# Side-chain swaps in a minibinder against Armadillo repeat-containing protein 7

The target was Armadillo repeat-containing protein 7 from Ecdysozoa, or possibly one domain of it.

Target sequence: MFSTKKRLIERTGYNNVGRYDYLKLLSTEFKTTSSTDGKRQVLGNLANFAYDPVNYEYIRLLNIIDLFLCVLSDSDRILVRFSIGGICNLCSDPINKEYILRNRGVALVFSLLQSPDEETVLSAITTLMFLITDASRSEIITPAVIGQLEIFKNSTNKRIQNLAIIFLRDHCGEN

Starting binder: MPQRLTARAFLPQPAPDDALYRITVDLDEDGFVTAVTARRIEDGEEIRLPPRAQMKLWSMTVEELEAHLAELEAAA

The predicted pose of the binder on its target:
């Protein structure tokens, strides 16, 4: 997650094309390539740009949030992992959060709690937490979500268990 | 008493800046994360970490967190 000084310098070098135009190229390539490896590489790069808020307006203009939401239902678990990772970072921004909530984001993210992929489940739990607002709470904190988190408290996966415990303690009335 | 762990780190890329931050993780008596903060060392400005960075820290055991923070400090 955290970067070194060397990595910072390397990434700056390849962004000389202009961020909007580069994101547009990546988005277009994802939609047009027939290569599974190509789709994975491009989507991974798109998800990485979701970490930097400077890109959020460009991501919205290019409908990349819609692209990520659409891919959450894909059969390729690597594509799904990258998409929920991108959504997870985007969802802390108030404008992005509202867009995700309006466009079936809660239902799509909830379905990922059944994933066999650890990173996908961790990102999904985290995304649900960051999507909670006064207005969205009743949509997110449901018997179904609570029930699944209670199952995760008994998980052999310690990372999933820890995150579920935190979610229940912080948002579901546990002290 | 809550436990507090710290390390210096650069933010994940692409990042808003290339500054060095102090990452602080507060833990309750049961070892669960209660707060994560990032403060720029140069001027003390506090920021929120990206949600994926917070997720990683929240999901770690105390032992994993200590090792991870030591790794970040060594790389800074």
């Amino acid at each position: 997650m955290f970067s070194t000084k060397k990595r910072l310098i390397e990434r700056t070098g390849y962004n000389n094309v202009g961020r909007y135009d580069y994101l547009k190229l990546l988005s277009t390539e994802f939609k047009t390539t027939s290569s599974t490896d190509g789709k994975r590489q491009v989507l991974g790069n798109l998800a990485n740009f979701a970490y930097d808020p400077v890109n959020y307006e460009y991501i919205r203009l290019l409908n990349i949030i819609d692209l990520f939401l659409c891919v959450l239902s894909d059969s390729d678990r690597i594509l799904v992992r990258f998409s929920i990772g991108g959504i997870c970072n985007l969802c802390s921004d108030p404008i992005n959060k509202e867009y995700i909530l309006r466009n079936r984001g809660v239902a799509l993210v909830f379905s990922l709690l059944q994933s066999p992929d650890e990173e996908t489940v961790l990102s999904a739990i985290t995304t649900l937490m960051f999507l909670i607002t006064d207005a969205s709470r009743s949509e997110i904190i449901t018997p179904a979500v609570i029930g699944q988190l209670e199952i995760f408290k008994n998980s052999t996966n310690k990372r999933i268990q820890n995150l579920a415990i935190i979610f229940l303690r912080d948002h579901c009335g546990e002290n | 008493m809550p436990q507090r762990l710290t390390a210096r780190a650069f933010l994940p890329q692409p990042a808003p800046d290339d500054a060095l931050y102090r990452i602080t993780v507060d833990l309750d008596e049961d070892g669960f994360v209660t707060a994560v903060t990032a403060r720029r060392i140069e001027d003390g400005e506090e920021i929120r970490l990206p949600p994926r960075a917070q997720m990683k820290l929240w999901s770690m055991t105390v032992e994993e967190l200590e090792a991870h923070l030591a790794e970040l400090e060594a790389a800074a």

All structures and binding outcomes described here were computed by prediction, and none was measured in an assay.

## The binder's helices and nearby positions

The first variant carried L72→I in the binder's second helix, where leucine had no lasting contact with the target. It underperformed the starting design in silico and could not be placed reliably on the target. Contacts did not explain this, although a β-branched residue may have suited the helix less well. The starting sequence remained the working design.

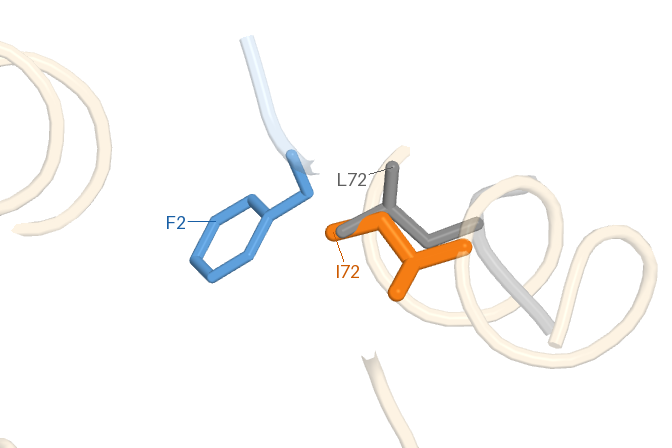
The L72→I swap near target F2, with the old side chain in gray, the new one in orange and target residues in blue. Only one of the repeated predictions is pictured each time, with dashes for its possible hydrogen bonds; the text follows the consensus of the predictions, so the two can differ.

The next variant combined Q13→N, P51→K and S59→I. The binder's loop residue Q13 had grazed target S3 and R7. In its first helix, P51 had rested against target C88, N89, S92 and F130, while S59 had touched target R159 and formed a backbone hydrogen bond to target N162. The variant came out far behind in the prediction, with no dependable binding mode. A charged lysine may have fitted poorly in the largely nonpolar proline site, but no swap could be blamed individually.

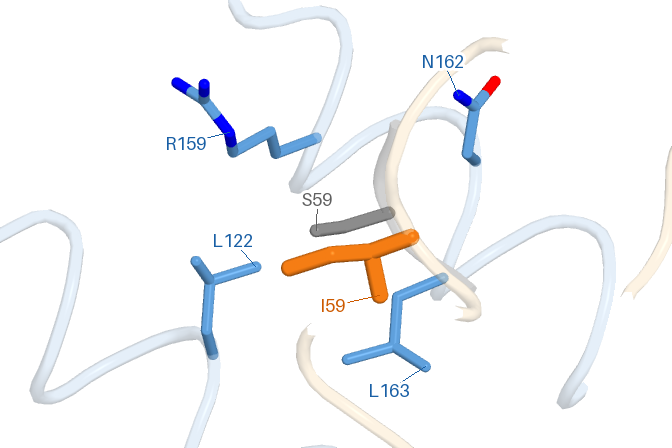
The S59→I swap with target L122, R159, N162 and L163.

K56→E reversed the charge of a first-helix residue that had no stable target contact. This variant was far superior by the score and became the working design. The glutamate made no stable contact either, and binder R52 lost a hydrogen bond to target S123, so the contacts left the gain unexplained. One possibility was a better long-range charge match with the target's basic N-terminal segment.

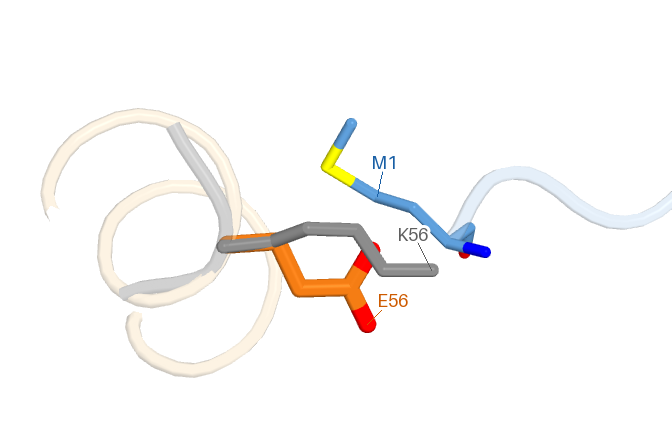
The K56→E swap with target M1.

F10→S, A15→Y and E56→M were then made together. Binder F10, on the first strand, had brushed target F2, and the loop residue A15 had brushed target D52, while E56 had no steady partner. In silico, the variant underperformed the working design by a wide margin. M56 reached target M1, but S10 and Y15 found no lasting contacts. Binder P51 lost touch with target N89, and binder R52 lost both its packing against target Y51 and its backbone hydrogen bond to target N89. Removing the glutamate may have contributed, though its effect was not isolated.

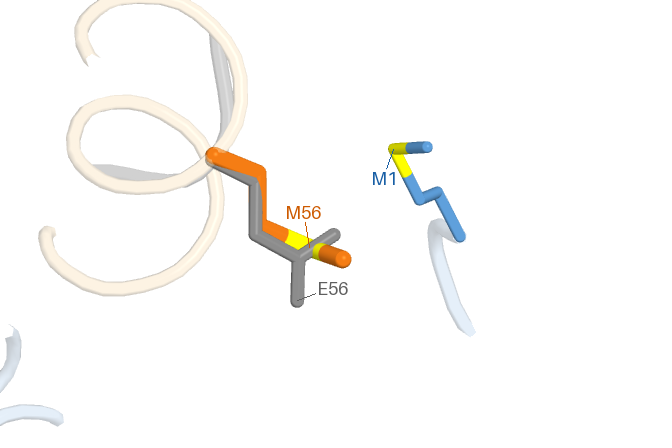
The E56→M swap with target M1.

Another variant joined A15→G with two first-helix swaps, A53→M and W58→F. Binder A15 had lightly touched target D52, A53 had no consistent contact, and W58 had lain against target M129, F130, L163 and I166. The combination was far inferior by the score, and the binder shifted on the target. F58 only grazed target I166, G15 grazed target F49, and M53 engaged nothing steadily.

Binder R52 gained packing against target L122 and hydrogen bonds to target S123 and the backbone of target E119. However, binder F32 left target I165, and the D28 salt bridge and V33 backbone hydrogen bond to target R169 both disappeared. The smaller ring probably failed to span the hydrophobic patch that tryptophan had covered, although the other swaps may have shared responsibility.

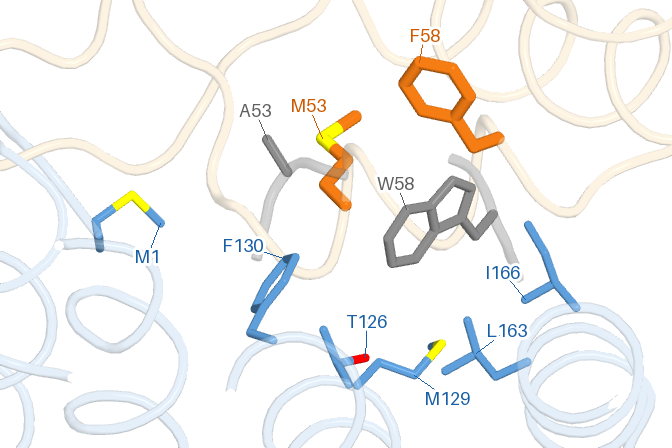
The W58→F and A53→M swaps with target M1, T126, M129, F130, L163 and I166.

P51→F, tested alone, replaced the binder proline seated against target C88, N89, S92 and F130. The prediction put this variant far behind, and no reliable placement emerged. The site probably lacked room for an aromatic ring, or the helix depended on proline's rigid backbone. Either reading was consistent with the earlier variant containing lysine here.

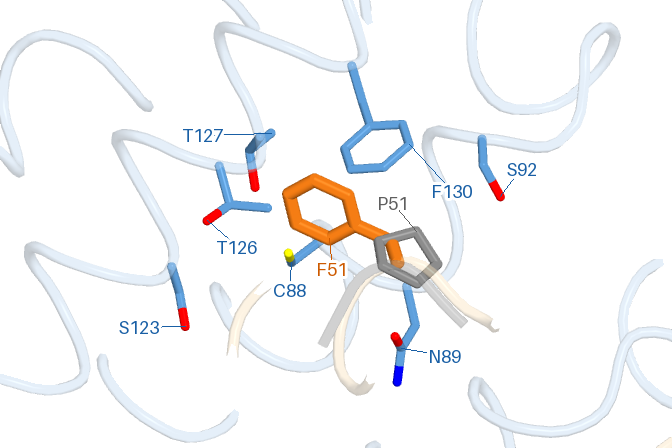
The P51→F variant laid onto the earlier design's pose, with target C88, N89, S92, S123, T126, T127 and F130.

## The binder's loops

F32→I changed a binder loop residue that had contacted target N162 and I165. The variant outperformed the working design in silico and replaced it, now carrying both E56 and I32. The isoleucine lay against target I165 and I166, while the salt bridge from binder D28 to target R169 was lost. A compact aliphatic side chain probably fitted the two target isoleucines better than a flat ring had, and the salt bridge appeared dispensable.

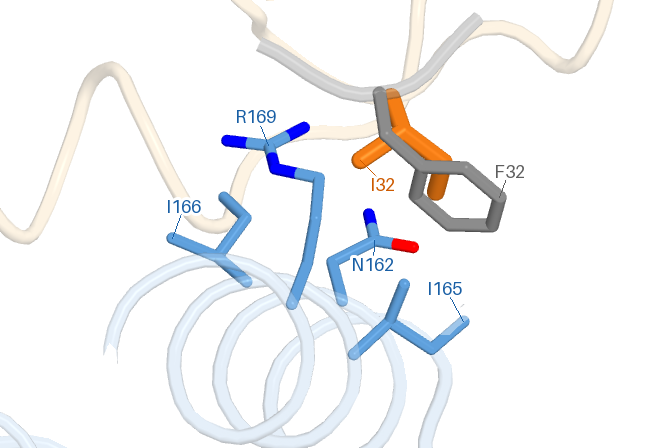
The F32→I swap with target N162, I165, I166 and R169.

P12→Y altered a binder loop proline that had made only slight contact with target Y51. By the score, the result was inferior to the working design. The tyrosine settled against target F2, and the binder's pose shifted. The new aromatic contact may not have compensated for the displacement or for the loss of proline's restraint on the loop.

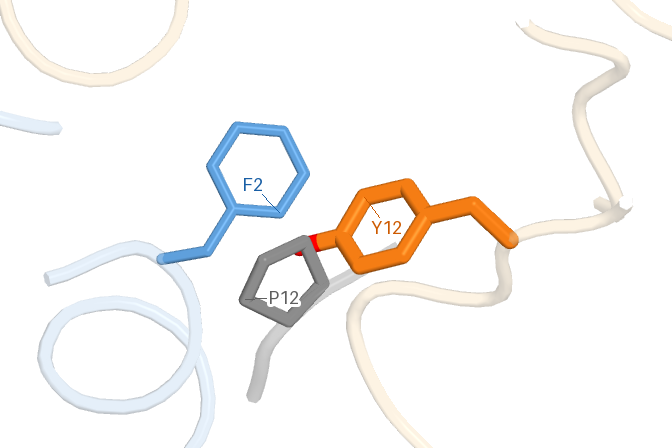
The P12→Y swap with target F2, shown with the old binder laid onto the new pose.

## The first helix and surrounding loops

R48→V, R52→Q and S59→Q were introduced together. The binder's loop residue R48 had no regular contact. R52 had touched target Y51, C88 and N89, with a backbone hydrogen bond to N89 and a salt bridge to target E119. S59 had touched target R159 and L163, with a backbone hydrogen bond to target N162.

This variant came out well behind in the prediction. Q52 lost the salt bridge but kept the other contacts, adding packing against target G85 and a further hydrogen bond to target N89. Q59 retained the serine's contacts, and V48 stayed unengaged. These modest changes did not account for so large a decline, and the responsible swap remained unknown.

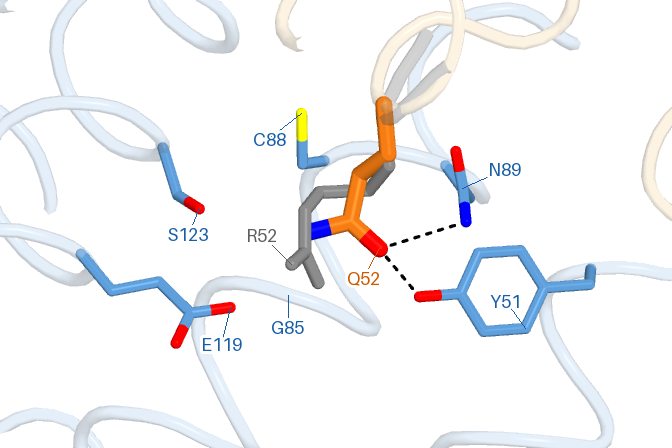
The R52→Q swap with target Y51, G85, C88, N89, E119 and S123.

A15→S added a hydroxyl to the binder loop residue that had skimmed target D52. The variant performed about the same in silico and was not carried forward. Serine made no persistent contact, suggesting that the alanine's light touch had contributed little.

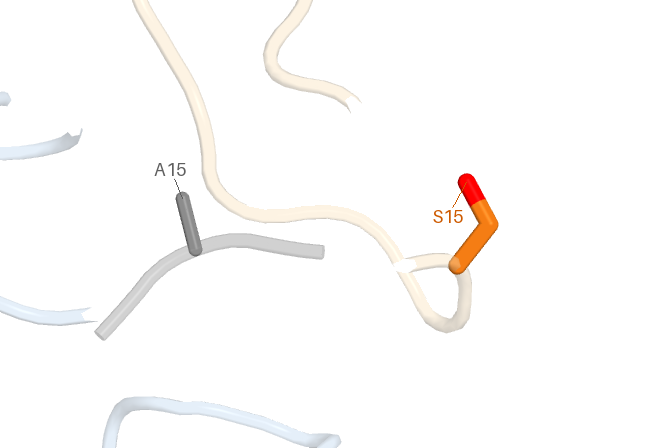
The A15→S swap, with the old binder laid onto the new pose and no target residue close enough to be drawn.

The following variant carried Q13→F, D17→S and R52→M. In the working design, neither binder loop residue had a steady contact. R52 had lain against target Y51, C88 and N89, with its backbone bond to N89 and its salt bridge to target E119. The variant came out ahead in the prediction, and all three swaps entered the working design.

F13 now packed against target D52, while S17 remained free. M52 gave up the salt bridge, kept the other contacts and also reached target G85. Added burial at position 13 or 52 may have helped, but the credit could not be divided among the swaps.

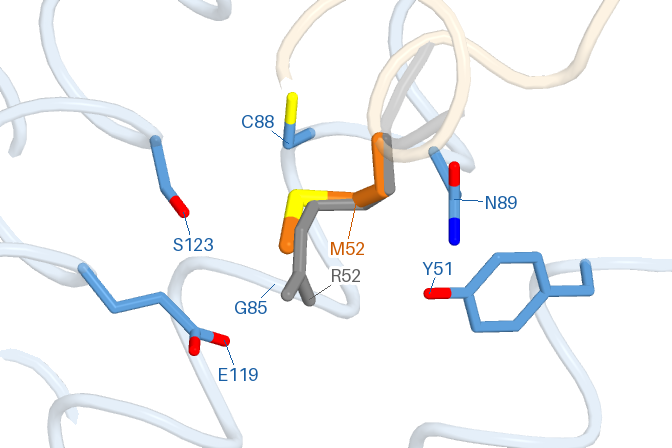
The R52→M swap with target Y51, G85, C88, N89, E119 and S123.

T61→S removed a methyl group from the binder loop between the helices, where threonine had rested on target K158. The two designs were comparable by the score, and threonine was kept. Serine only grazed target N162, so the K158 contact was probably of minor importance.

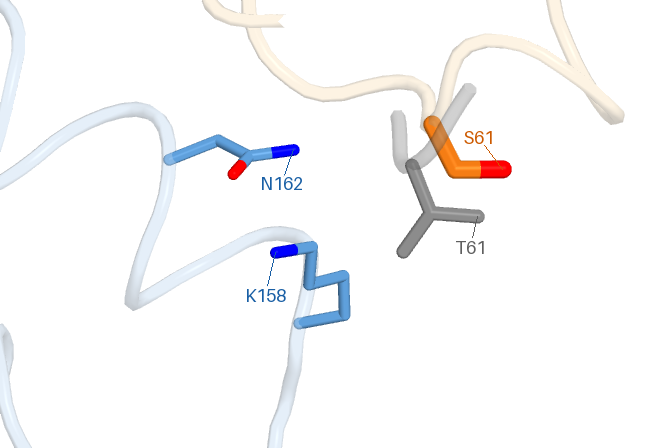
The T61→S swap with target K158 and N162.

M52→Q replaced the binder methionine that had contacted target Y51, G85, C88 and N89 and formed a backbone hydrogen bond to N89. The prediction left this variant roughly level with the working design, which retained methionine. Glutamine preserved those contacts and added hydrogen bonds to target Y51, N89 and S123. These may merely have repaid the cost of burying a polar amide. The result also suggested that Q52 alone had not caused the decline when combined with V48 and Q59, although the background had since changed.

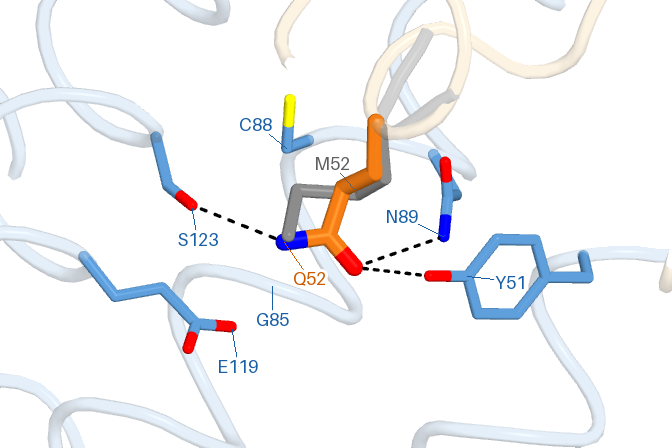
The M52→Q swap with target Y51, G85, C88, N89, E119 and S123.

## The target surface from R159 to R169

S59→V changed the first-helix serine that had touched target R159 and formed a backbone hydrogen bond to target N162. In silico, the variant neither outperformed nor underperformed appreciably, and serine stayed. Valine kept both interactions and also contacted target L163, while packing against target S123 passed from binder M55 to M52. The serine hydroxyl therefore seemed unnecessary, as expected for a bond made by the main chain.

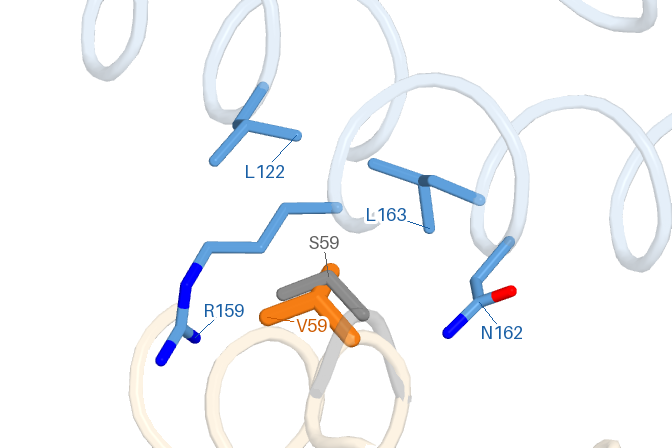
The S59→V swap with target L122, R159, N162 and L163.

T34→Y enlarged a residue on the binder's third strand that had been in marginal contact with target R169. The variant was about equal by the score and was not adopted. Tyrosine touched R169 just as lightly, so the added ring apparently found little surface to bury.

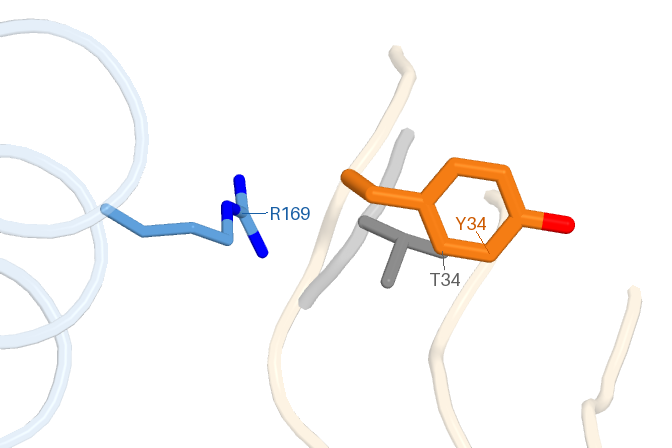
The T34→Y swap with target R169.

S59→N placed an amide at the binder position that had contacted target R159 and made the backbone bond to target N162. It underperformed the working design heavily in silico. Asparagine touched target R159 and L163 but lost the backbone bond, and binder W58 formed one to target N162 instead. Binder I32 lost target I166, M55 lost target S123, and the salt bridge from binder E64 to target R159 broke. Because valine had been tolerated, the likely cause was asparagine's particular shape or polarity disturbing this part of the helix and the contacts around it.

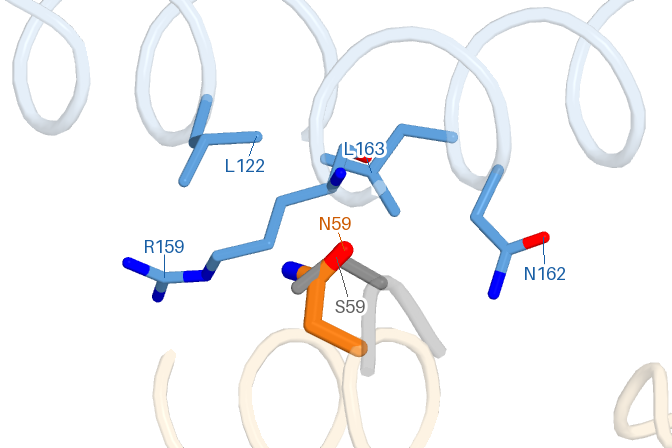
The S59→N swap with target L122, R159, N162 and L163.

## What the target wants from a binder

The best design carried Q13→F, D17→S, F32→I, R52→M and K56→E. It came out far ahead of the starting design in the prediction, with a confidently modelled interface.

Final binder: MPQRLTARAFLPFPAPSDALYRITVDLDEDGIVTAVTARRIEDGEEIRLPPMAQMELWSMTVEELEAHLAELEAAA

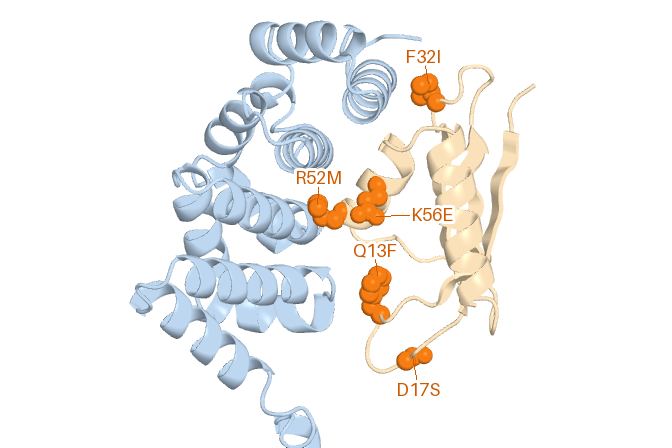
The whole final complex, with the target in pale blue, the binder in pale orange and side chains differing from the start as orange spheres.

The predictions favored an interface centered on the binder's first helix, laid across a mostly helical target surface. They favored proline at binder position 51, against target C88, N89, S92 and F130. Position 52 accepted a long, flexible side chain, methionine or glutamine, beside target Y51, G85, C88 and N89, and needed no salt bridge to target E119. Binder M55 covered target L122, S123 and T126 but was never varied. Tryptophan at 58 spanned target M129, F130, L163 and I166, and appeared worth keeping, although it was never swapped alone.

At binder position 59, the predictions favored serine or valine, both of which preserved the backbone bond to target N162. Glutamate was strongly preferred over lysine at 56 despite making no steady contact, and isoleucine was preferred over phenylalanine at 32, beside target I165 and I166. Supporting contacts ran from binder F13 to target D52, P50 to target Y51 and E64 to target R159, and from the backbones of binder V33 and M60 to target R169 and N162, respectively.

The predictions argued against an aromatic ring at binder position 51, asparagine at 59, tyrosine at 12 and isoleucine at 72. Added contacts or hydrogen bonds did not by themselves improve predicted binding, which was best served by keeping the first helix in its seat.